# Mutating a minibinder against SufE

The target is cysteine desulfuration protein SufE from *Aliidiomarina*.

Target sequence: MLLPLTPAASDLKHQLTQQRNWQDTYRQLLLAARQQPPLDPTACNEQHRVDGCEAKVWLQVSNANGQLNFTFASESRMVYALTYAALLPLQGQPPSFATNFDIQDWLQQCNLSHQLAPSRSNGLYQIIRRAQQLAQAFS

Starting minibinder: QNADELFDLFFDFLENTDDPEALREMLRKFAEIIRENPGSDEDFYSLLQDFQDMFTIFLERRRARQ

The predicted pose of the binder on its target:
Amino acid sequence: MLLPLTPAASDLKHQLTQQRNWQDTYRQLLLAARQQPPLDPTACNEQHRVDGCEAKVWLQVSNANGQLNFTFASESRMVYALTYAALLPLQGQPPSFATNFDIQDWLQQCNLSHQLAPSRSNGLYQIIRRAQQLAQAFS
Amino acid sequence: QNADELFDLFFDFLENTDDPEALREMLRKFAEIIRENPGSDEDFYSLLQDFQDMFTIFLERRRARQ
């Protein structure tokens, strides 16, 4: 990995990789995601809709003083949880960091890389692409 | 009793079974309990969705071992 992890991302990676089995990895992922505040319902509109996802996903990025904040919602709690994990290293980072960060490698470090394989429930690739496109627009 | 207890029960069962029919039957029973409970709320329906997603992953991983 070419860029440093935030403390929150490092903590999540530790939490997910300390598990005895794949079931507990997903247990911990779902628990961590449940603690996040939801996206403002008014942001769940067509402008923020991510194309190409089977479950509906909305994604917004804002920039406060050079620090990006990604907010998102989904009909699927699993997709929401995967989005949370995938974008956590980018939270609070400048646009150049977010644009250049290797999210696929990050997910592999978290034992979640198989979620990027093609599947009907898999919108994660599209969500990652959209998030980094949005970050690049602030560069 | 509550969603947190069902969450823990499901994952404990998922860790200790390799039988897809046993998991399918447990999912069917959870869905029936939720449907028959007039006080069921959004947390219980969301939990059922999580369990169905985990079952899908279980089947994918089982298929990959063969």

Every structure and binding outcome here comes from computational prediction, not measurement.

## p.Phe7Met/p.Asp50Ser

Would this mutant outcompete the starting design for SufE? No, it is predicted to lose, so the starting design is the running best. In the binder's first helix, Phe7 rests against target Arg27, Leu30 and Leu31, while Met7 keeps only the leucines. In its third helix, Ser50 trades Asp50's salt bridge to target Arg77 for a hydrogen bond to the Met78 backbone. Binder Asp43 picks up Arg77, apparently without making good the losses.

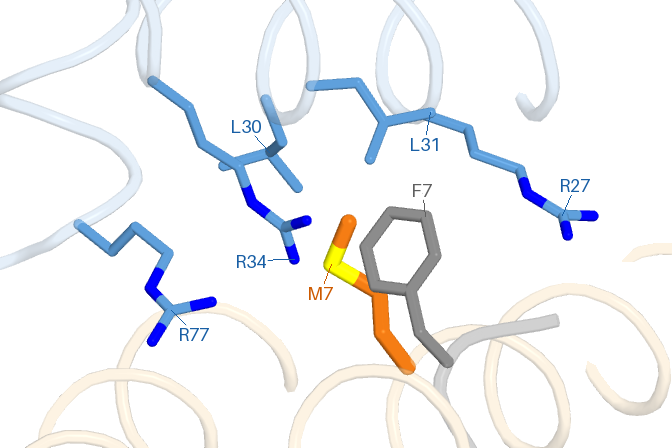
The p.Phe7Met site with target Arg27, Leu30, Leu31, Arg34 and Arg77, showing the old side chain in gray, the new in orange and target residues in blue. Each close-up shows one of several predicted models, with close polar atoms joined by dashes; only those that persist from model to model count as bonds in the text.

## p.Asp8Ile/p.Ile33Gly

Would you expect these mutations to loosen the binder's hold? Yes, the predicted hold loosens greatly, and no reliable pose emerges. Isoleucine cannot replace Asp8's salt bridge to target Arg27. Ile33, in the binder's second helix, has no steady target contact, but glycine there may destabilize the fold.

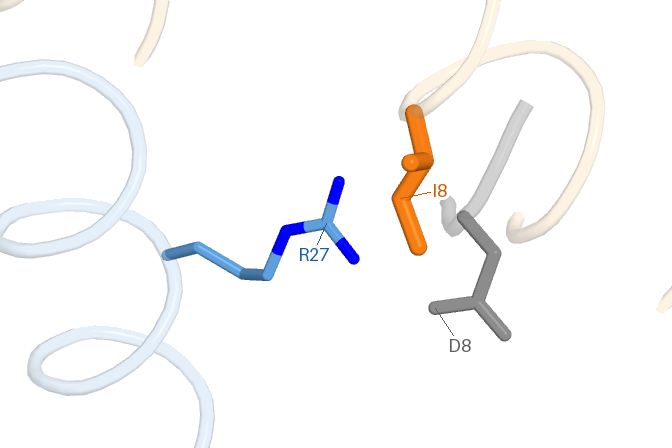
The p.Asp8Ile site, overlaid on the earlier pose, with target Arg27.

## p.Phe11Leu/p.Asp43Arg

Which binds more strongly, this mutant or the running best? The running best, by prediction. Binder Phe11 spans Gln23, Tyr26, Arg27 and Leu30 along a target helix, while the smaller Leu11 reaches only Gln23 and Arg27. Binder Phe7 also loses contacts, and neither residue at 43 steadily touches SufE. Thinner packing is a plausible cause.

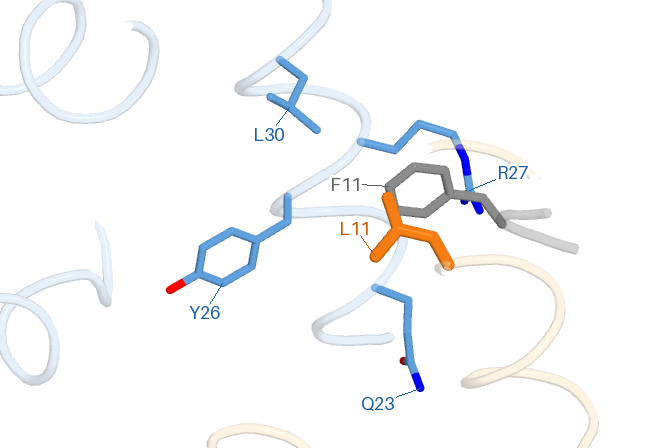
The p.Phe11Leu site with target Gln23, Tyr26, Arg27 and Leu30.

## p.Ser46Trp/p.Phe58Leu

With these mutations, would the binder hold on more firmly? No, far less firmly in the prediction, which cannot place it with confidence. Binder Ser46 lies against target Arg77, where tryptophan may be too bulky. Leucine at 58 removes an aromatic partner for target Trp22.

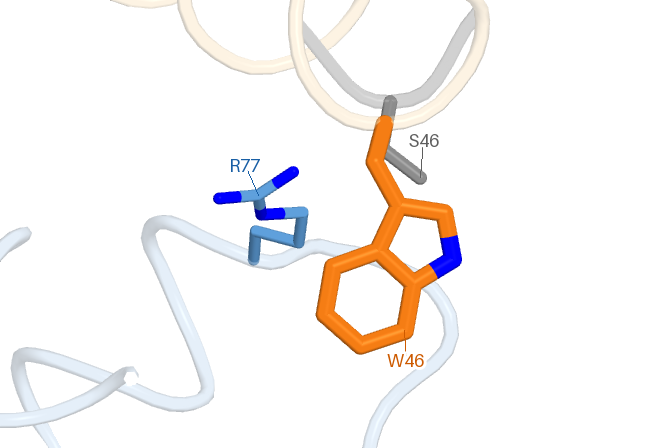
The p.Ser46Trp site, overlaid on the earlier pose, with target Arg77.

## p.Asp53Gly/p.Arg61Lys

Should this pair go forward to affinity maturation? No, it is predicted to undermine binding severely, leaving the pose uncertain. Binder Asp53 touches target Met78, and glycine removes that side chain while possibly weakening the third helix. Lys61 keeps the charge of Arg61, which leans on target Trp22, but lacks its flat guanidinium group.

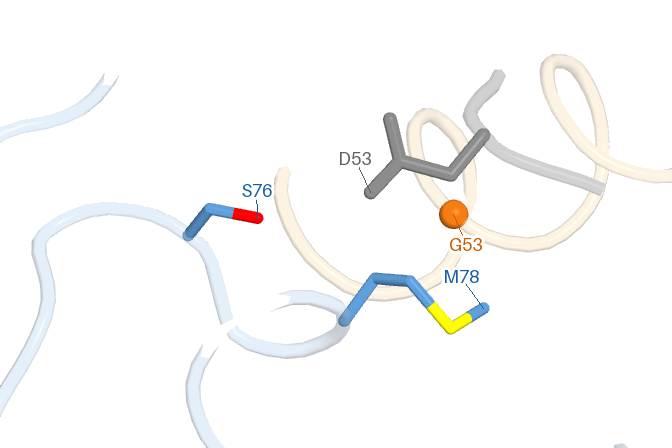
The p.Asp53Gly site, overlaid on the earlier pose, with target Ser76 and Met78.

## p.Phe11Ala/p.Arg61Glu

Would this mutant outcompete the running best? No, it is predicted to lose heavily, with no dependable pose. Alanine is too short to cover the target surface from Gln23 to Leu30 as Phe11 does, and Glu61 reverses the charge beside target Trp22. Their separate costs are unknown.

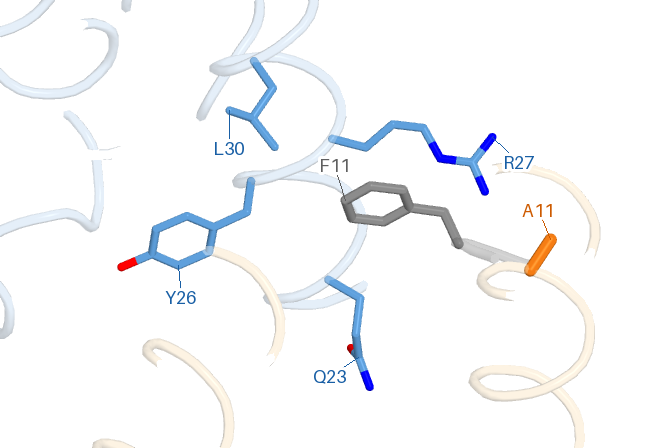
The p.Phe11Ala site, overlaid on the earlier pose, with target Gln23, Tyr26, Arg27 and Leu30.

## p.Phe11Leu/p.Ser46Ala

Would you expect this pair to loosen the hold? Yes, sharply, according to a prediction that finds no secure placement. The binder loses its ring against target Tyr26 and Leu30, and a hydroxyl near target Arg77. Leu11 retained a pose when paired with Arg43, and the contacts do not explain the difference.

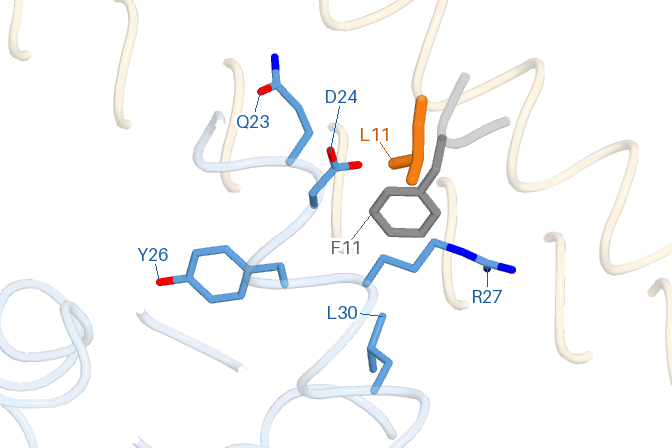
The p.Phe11Leu site with target Gln23, Asp24, Tyr26, Arg27 and Leu30.

## p.Asp4Pro/p.Asp53Ser

How does this mutant rank against the running best? Its predicted binding is far weaker, and its pose is unresolved. Proline removes binder Asp4's salt bridge to target Arg34 and may disturb the start of the first helix. Ser53 offers target Met78 less surface than aspartate does.

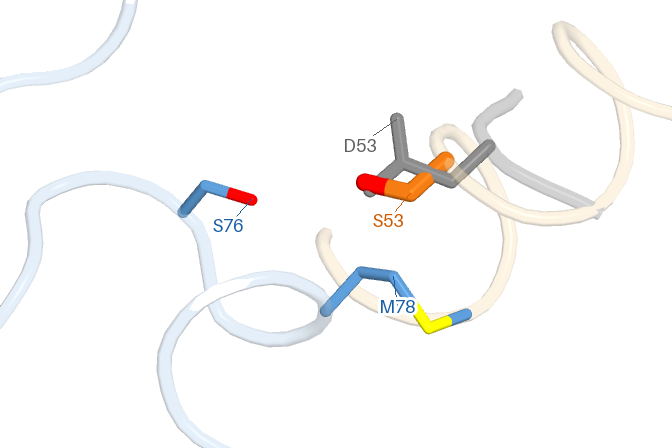
The p.Asp53Ser site, overlaid on the earlier pose, with target Ser76 and Met78.

## p.Leu14Ile/p.Arg61Gln

Would these mutations give a firmer grip? No, the modelled grip is much weaker, without a trustworthy pose. Binder Leu14 meets target Gln23 through packing and a backbone hydrogen bond, and isoleucine's branching near the backbone may fit poorly there. Gln61 puts a shorter, neutral side chain by target Trp22.

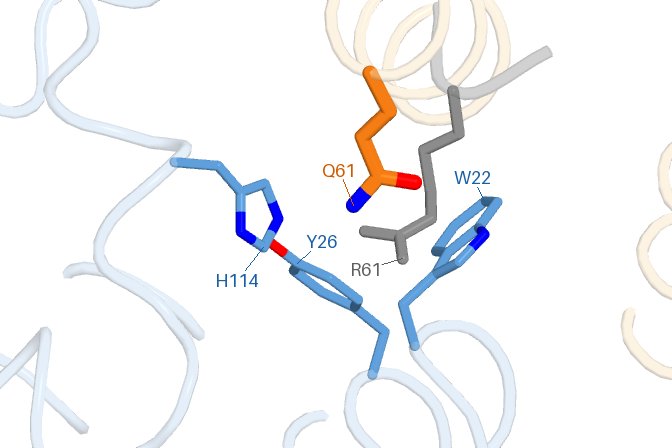
The p.Arg61Gln site with target Trp22, Tyr26 and His114.

## p.Phe11Leu/p.Arg61Ser

Does this pair belong in affinity maturation? No, predicted binding drops steeply and no convincing pose remains. The mutations shrink side chains on both contacting helices, probably reducing cover over target Tyr26, Leu30 and Trp22 at once.

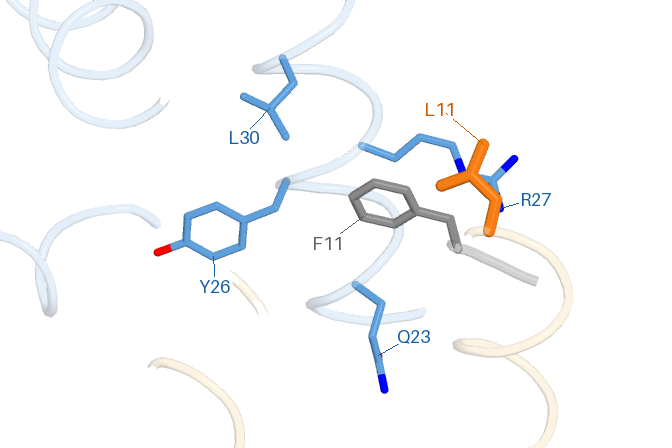
The p.Phe11Leu site, overlaid on the earlier pose, with target Gln23, Tyr26, Arg27 and Leu30.

## p.Asp43Thr/p.Ser46Ala

Would this mutant beat the running best to the target? No, it is expected to fall far behind, with its placement in doubt. Binder Asp43 has no steady target contact, and Ala46 removes only a hydroxyl beside target Arg77. The contacts do not account for so large a drop.

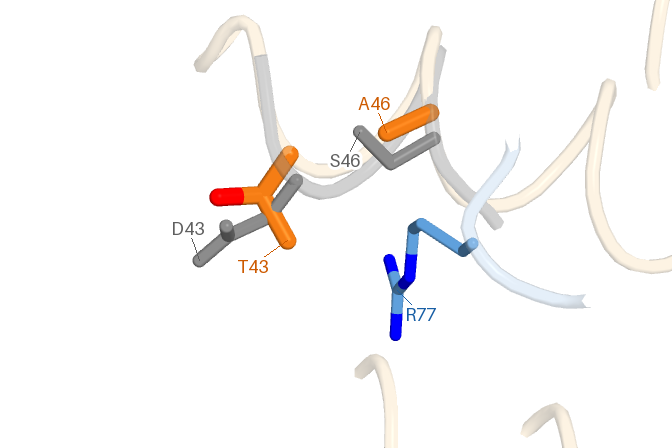
The p.Ser46Ala and p.Asp43Thr sites, overlaid on the earlier pose, with target Arg77.

## p.Phe11Gln/p.Ile57Phe

Would you expect these mutations to loosen the hold? Yes, greatly in the model, which settles on no pose. Gln11 puts a polar amide where the binder's ring covers target Tyr26 and Leu30. Ile57 nestles against target Trp22, Tyr26 and Met78, where phenylalanine may require a different fit.

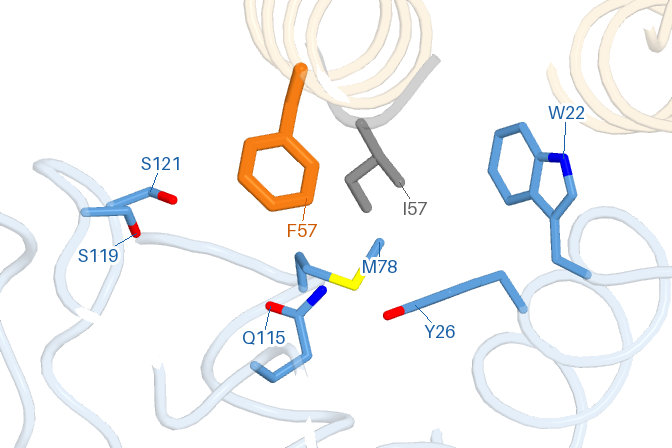
The p.Ile57Phe site, overlaid on the earlier pose, with target Trp22, Tyr26, Met78, Gln115, Ser119 and Ser121.

## p.Glu15Lys/p.Asp43Arg

Which binds more strongly, this mutant or the running best? The mutant is predicted to be stronger and becomes the running best, carrying both mutations forward. Binder Glu15 forms a salt bridge to target Arg20 and a hydrogen bond to Asn21, but sits near the like-charged Asp24. Lys15 gives up those bonds and pairs with Asp24, although it lies close to positive Arg27. Since Arg43 makes no steady target contact, the new charge pair is the likelier explanation, though it is not tested alone.

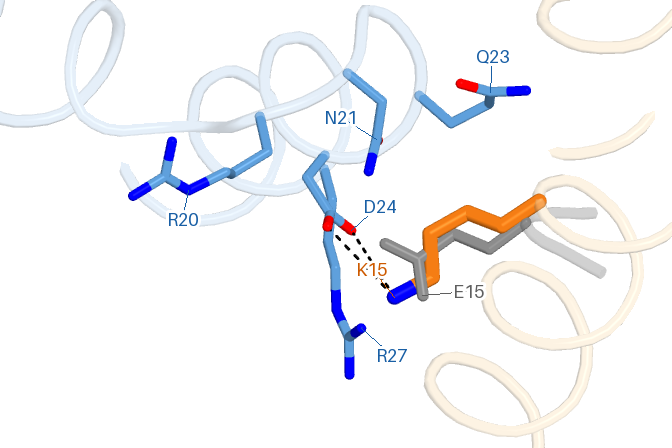
The p.Glu15Lys site with target Arg20, Asn21, Gln23, Asp24 and Arg27.

## p.Phe58Trp/p.Glu60Ala

Would the binder hold more firmly with this pair? No, it is predicted to hold less firmly. Trp58 still touches target Trp22, but Ala60 loses the salt bridge that Glu60 makes in the running best to Arg120, in a target loop. The larger ring gains no new partner to offset it.

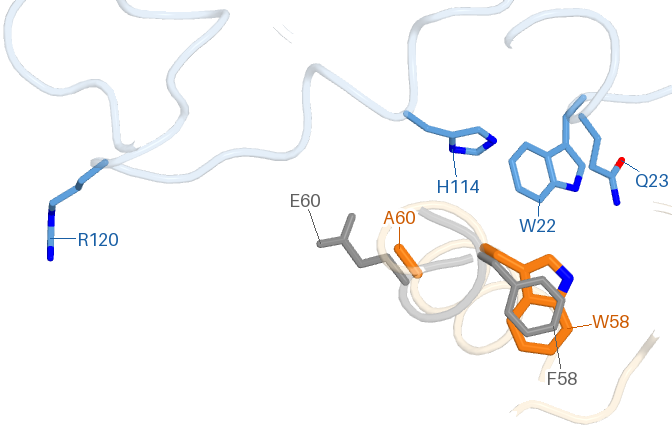
The p.Phe58Trp and p.Glu60Ala sites with target Trp22, Gln23, His114 and Arg120.

## p.Phe58Trp/p.Arg61Asp

Should these mutations enter affinity maturation? No, they are predicted to undermine binding. Both positions still contact target Trp22, but the pose shifts. Binder Phe7 leaves target Arg27 and Leu31 for Arg77, which now pairs with binder Asp4 instead of Asp50. Changes around Trp22 thus seem to affect the whole interface.

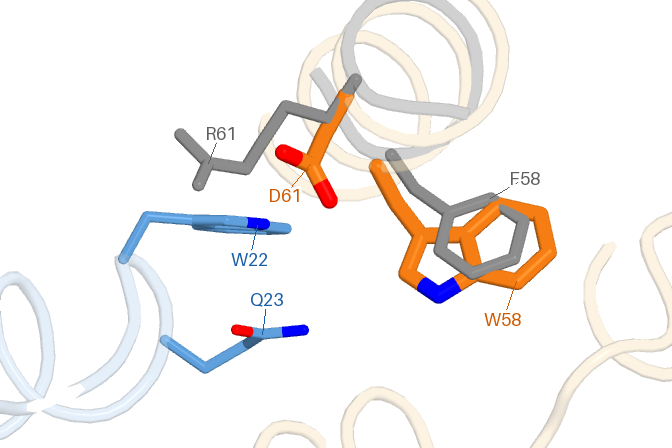
The p.Arg61Asp and p.Phe58Trp sites, with the old binder overlaid on the new pose, beside target Trp22 and Gln23.

## p.Lys15His/p.Gln49Met

Would this mutant outcompete the running best? No, it is predicted to lose by a wide margin. His15, usually uncharged, loses the salt bridge to target Asp24 and touches only Gln23. Binder Gln49 just grazes target Glu75 and Arg77, whereas Met49 reaches Glu54 and Ala55. Binder Phe7 and Asp8 both leave target Arg27, suggesting a less favorable seating.

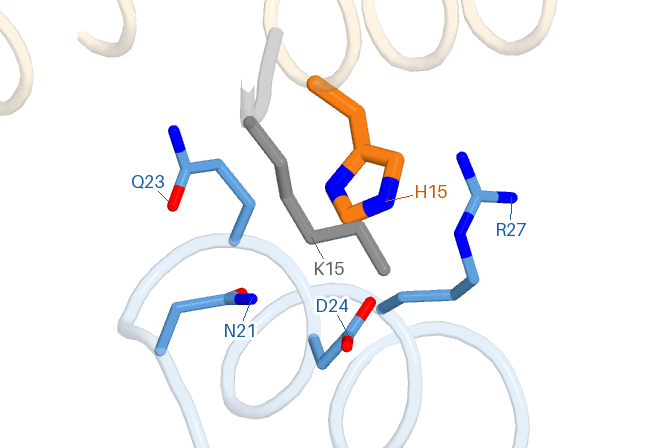
The p.Lys15His site with target Asn21, Gln23, Asp24 and Arg27.

## p.Gln49Trp/p.Ile57Phe

Would you expect this pair to loosen the hold? Yes, the computed hold is looser. Trp49 hydrogen-bonds to target Glu54 and meets Ser76 and Val79, while Phe57 adds His114 and Arg120 to its Trp22 and Tyr26 contacts. However, binder Phe7 loses target Arg27 and Leu31, and Asp50 loses its bridge to Arg77. The added bulk appears to displace more useful contacts.

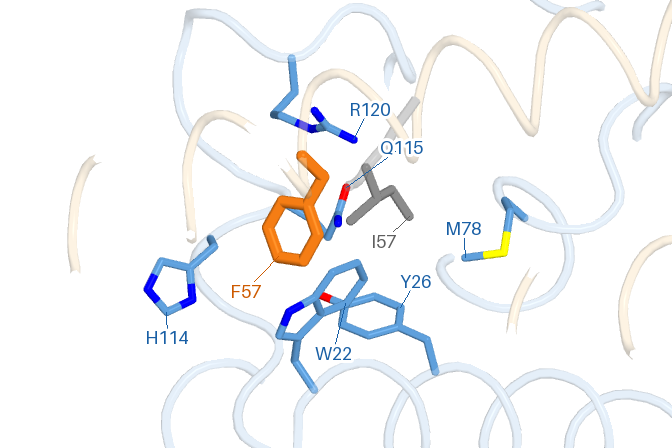
The p.Ile57Phe site with target Trp22, Tyr26, Met78, His114, Gln115 and Arg120.

## p.Ser46Ala/p.Phe58Tyr

How does this mutant rank against the running best? It is predicted to bind more strongly, and both mutations are kept. Ala46 still touches target Arg77, and Tyr58 still touches Trp22, so the contacts do not explain the gain. Alanine favors helices and tyrosine preserves a ring of similar size, but Ala46 also appears in two losing mutants, and neither mutation can be credited alone.

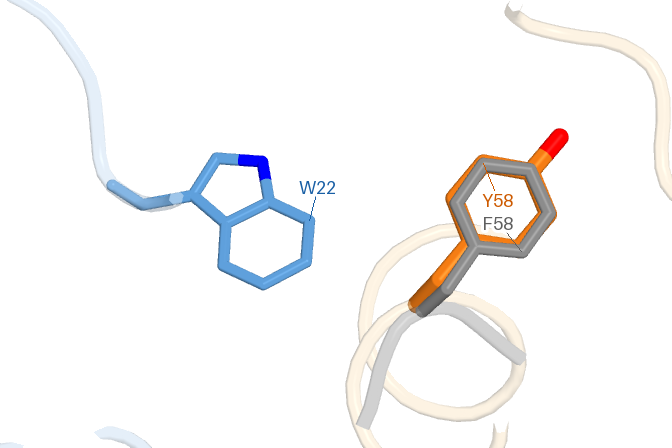
The p.Phe58Tyr site with target Trp22.

## What SufE wants from a binder

The overall best, p.Glu15Lys/p.Asp43Arg/p.Ser46Ala/p.Phe58Tyr, has a confidently modelled interface and is predicted to bind far better than the starting design.

Final minibinder: QNADELFDLFFDFLKNTDDPEALREMLRKFAEIIRENPGSDERFYALLQDFQDMFTIYLERRRARQ

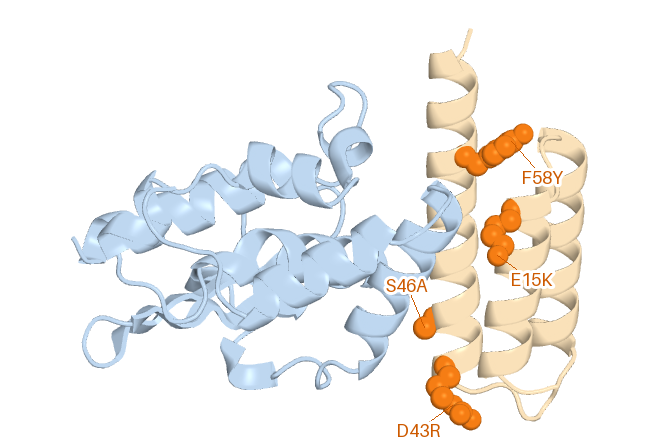
The final complex, with the target in pale blue, the binder in pale orange and side chains that differ from the start as orange spheres.

Because every mutant changes two residues, single-position preferences are inferences. On the binder's first helix, the predictions favor phenylalanines at 7 and 11 over the target's Gln23 to Leu31 stretch, leucine at 14, and lysine at 15 facing target Asp24. They favor acids at binder positions 4, 8, 50 and 60, opposite target Arg34, Arg27, Arg77 and Arg120, respectively.

On the third helix, they favor a small residue at 46, Asp53 beside target Met78, and Met54, Ile57, Tyr58 and Arg61 gathered around target Trp22. They disfavor shrinking Phe11, replacing Arg61, putting glycine or proline in the helices, and adding bulk at 46, 49 or 57. New contacts are not enough if Phe7 is pulled away from target Arg27 and Leu31.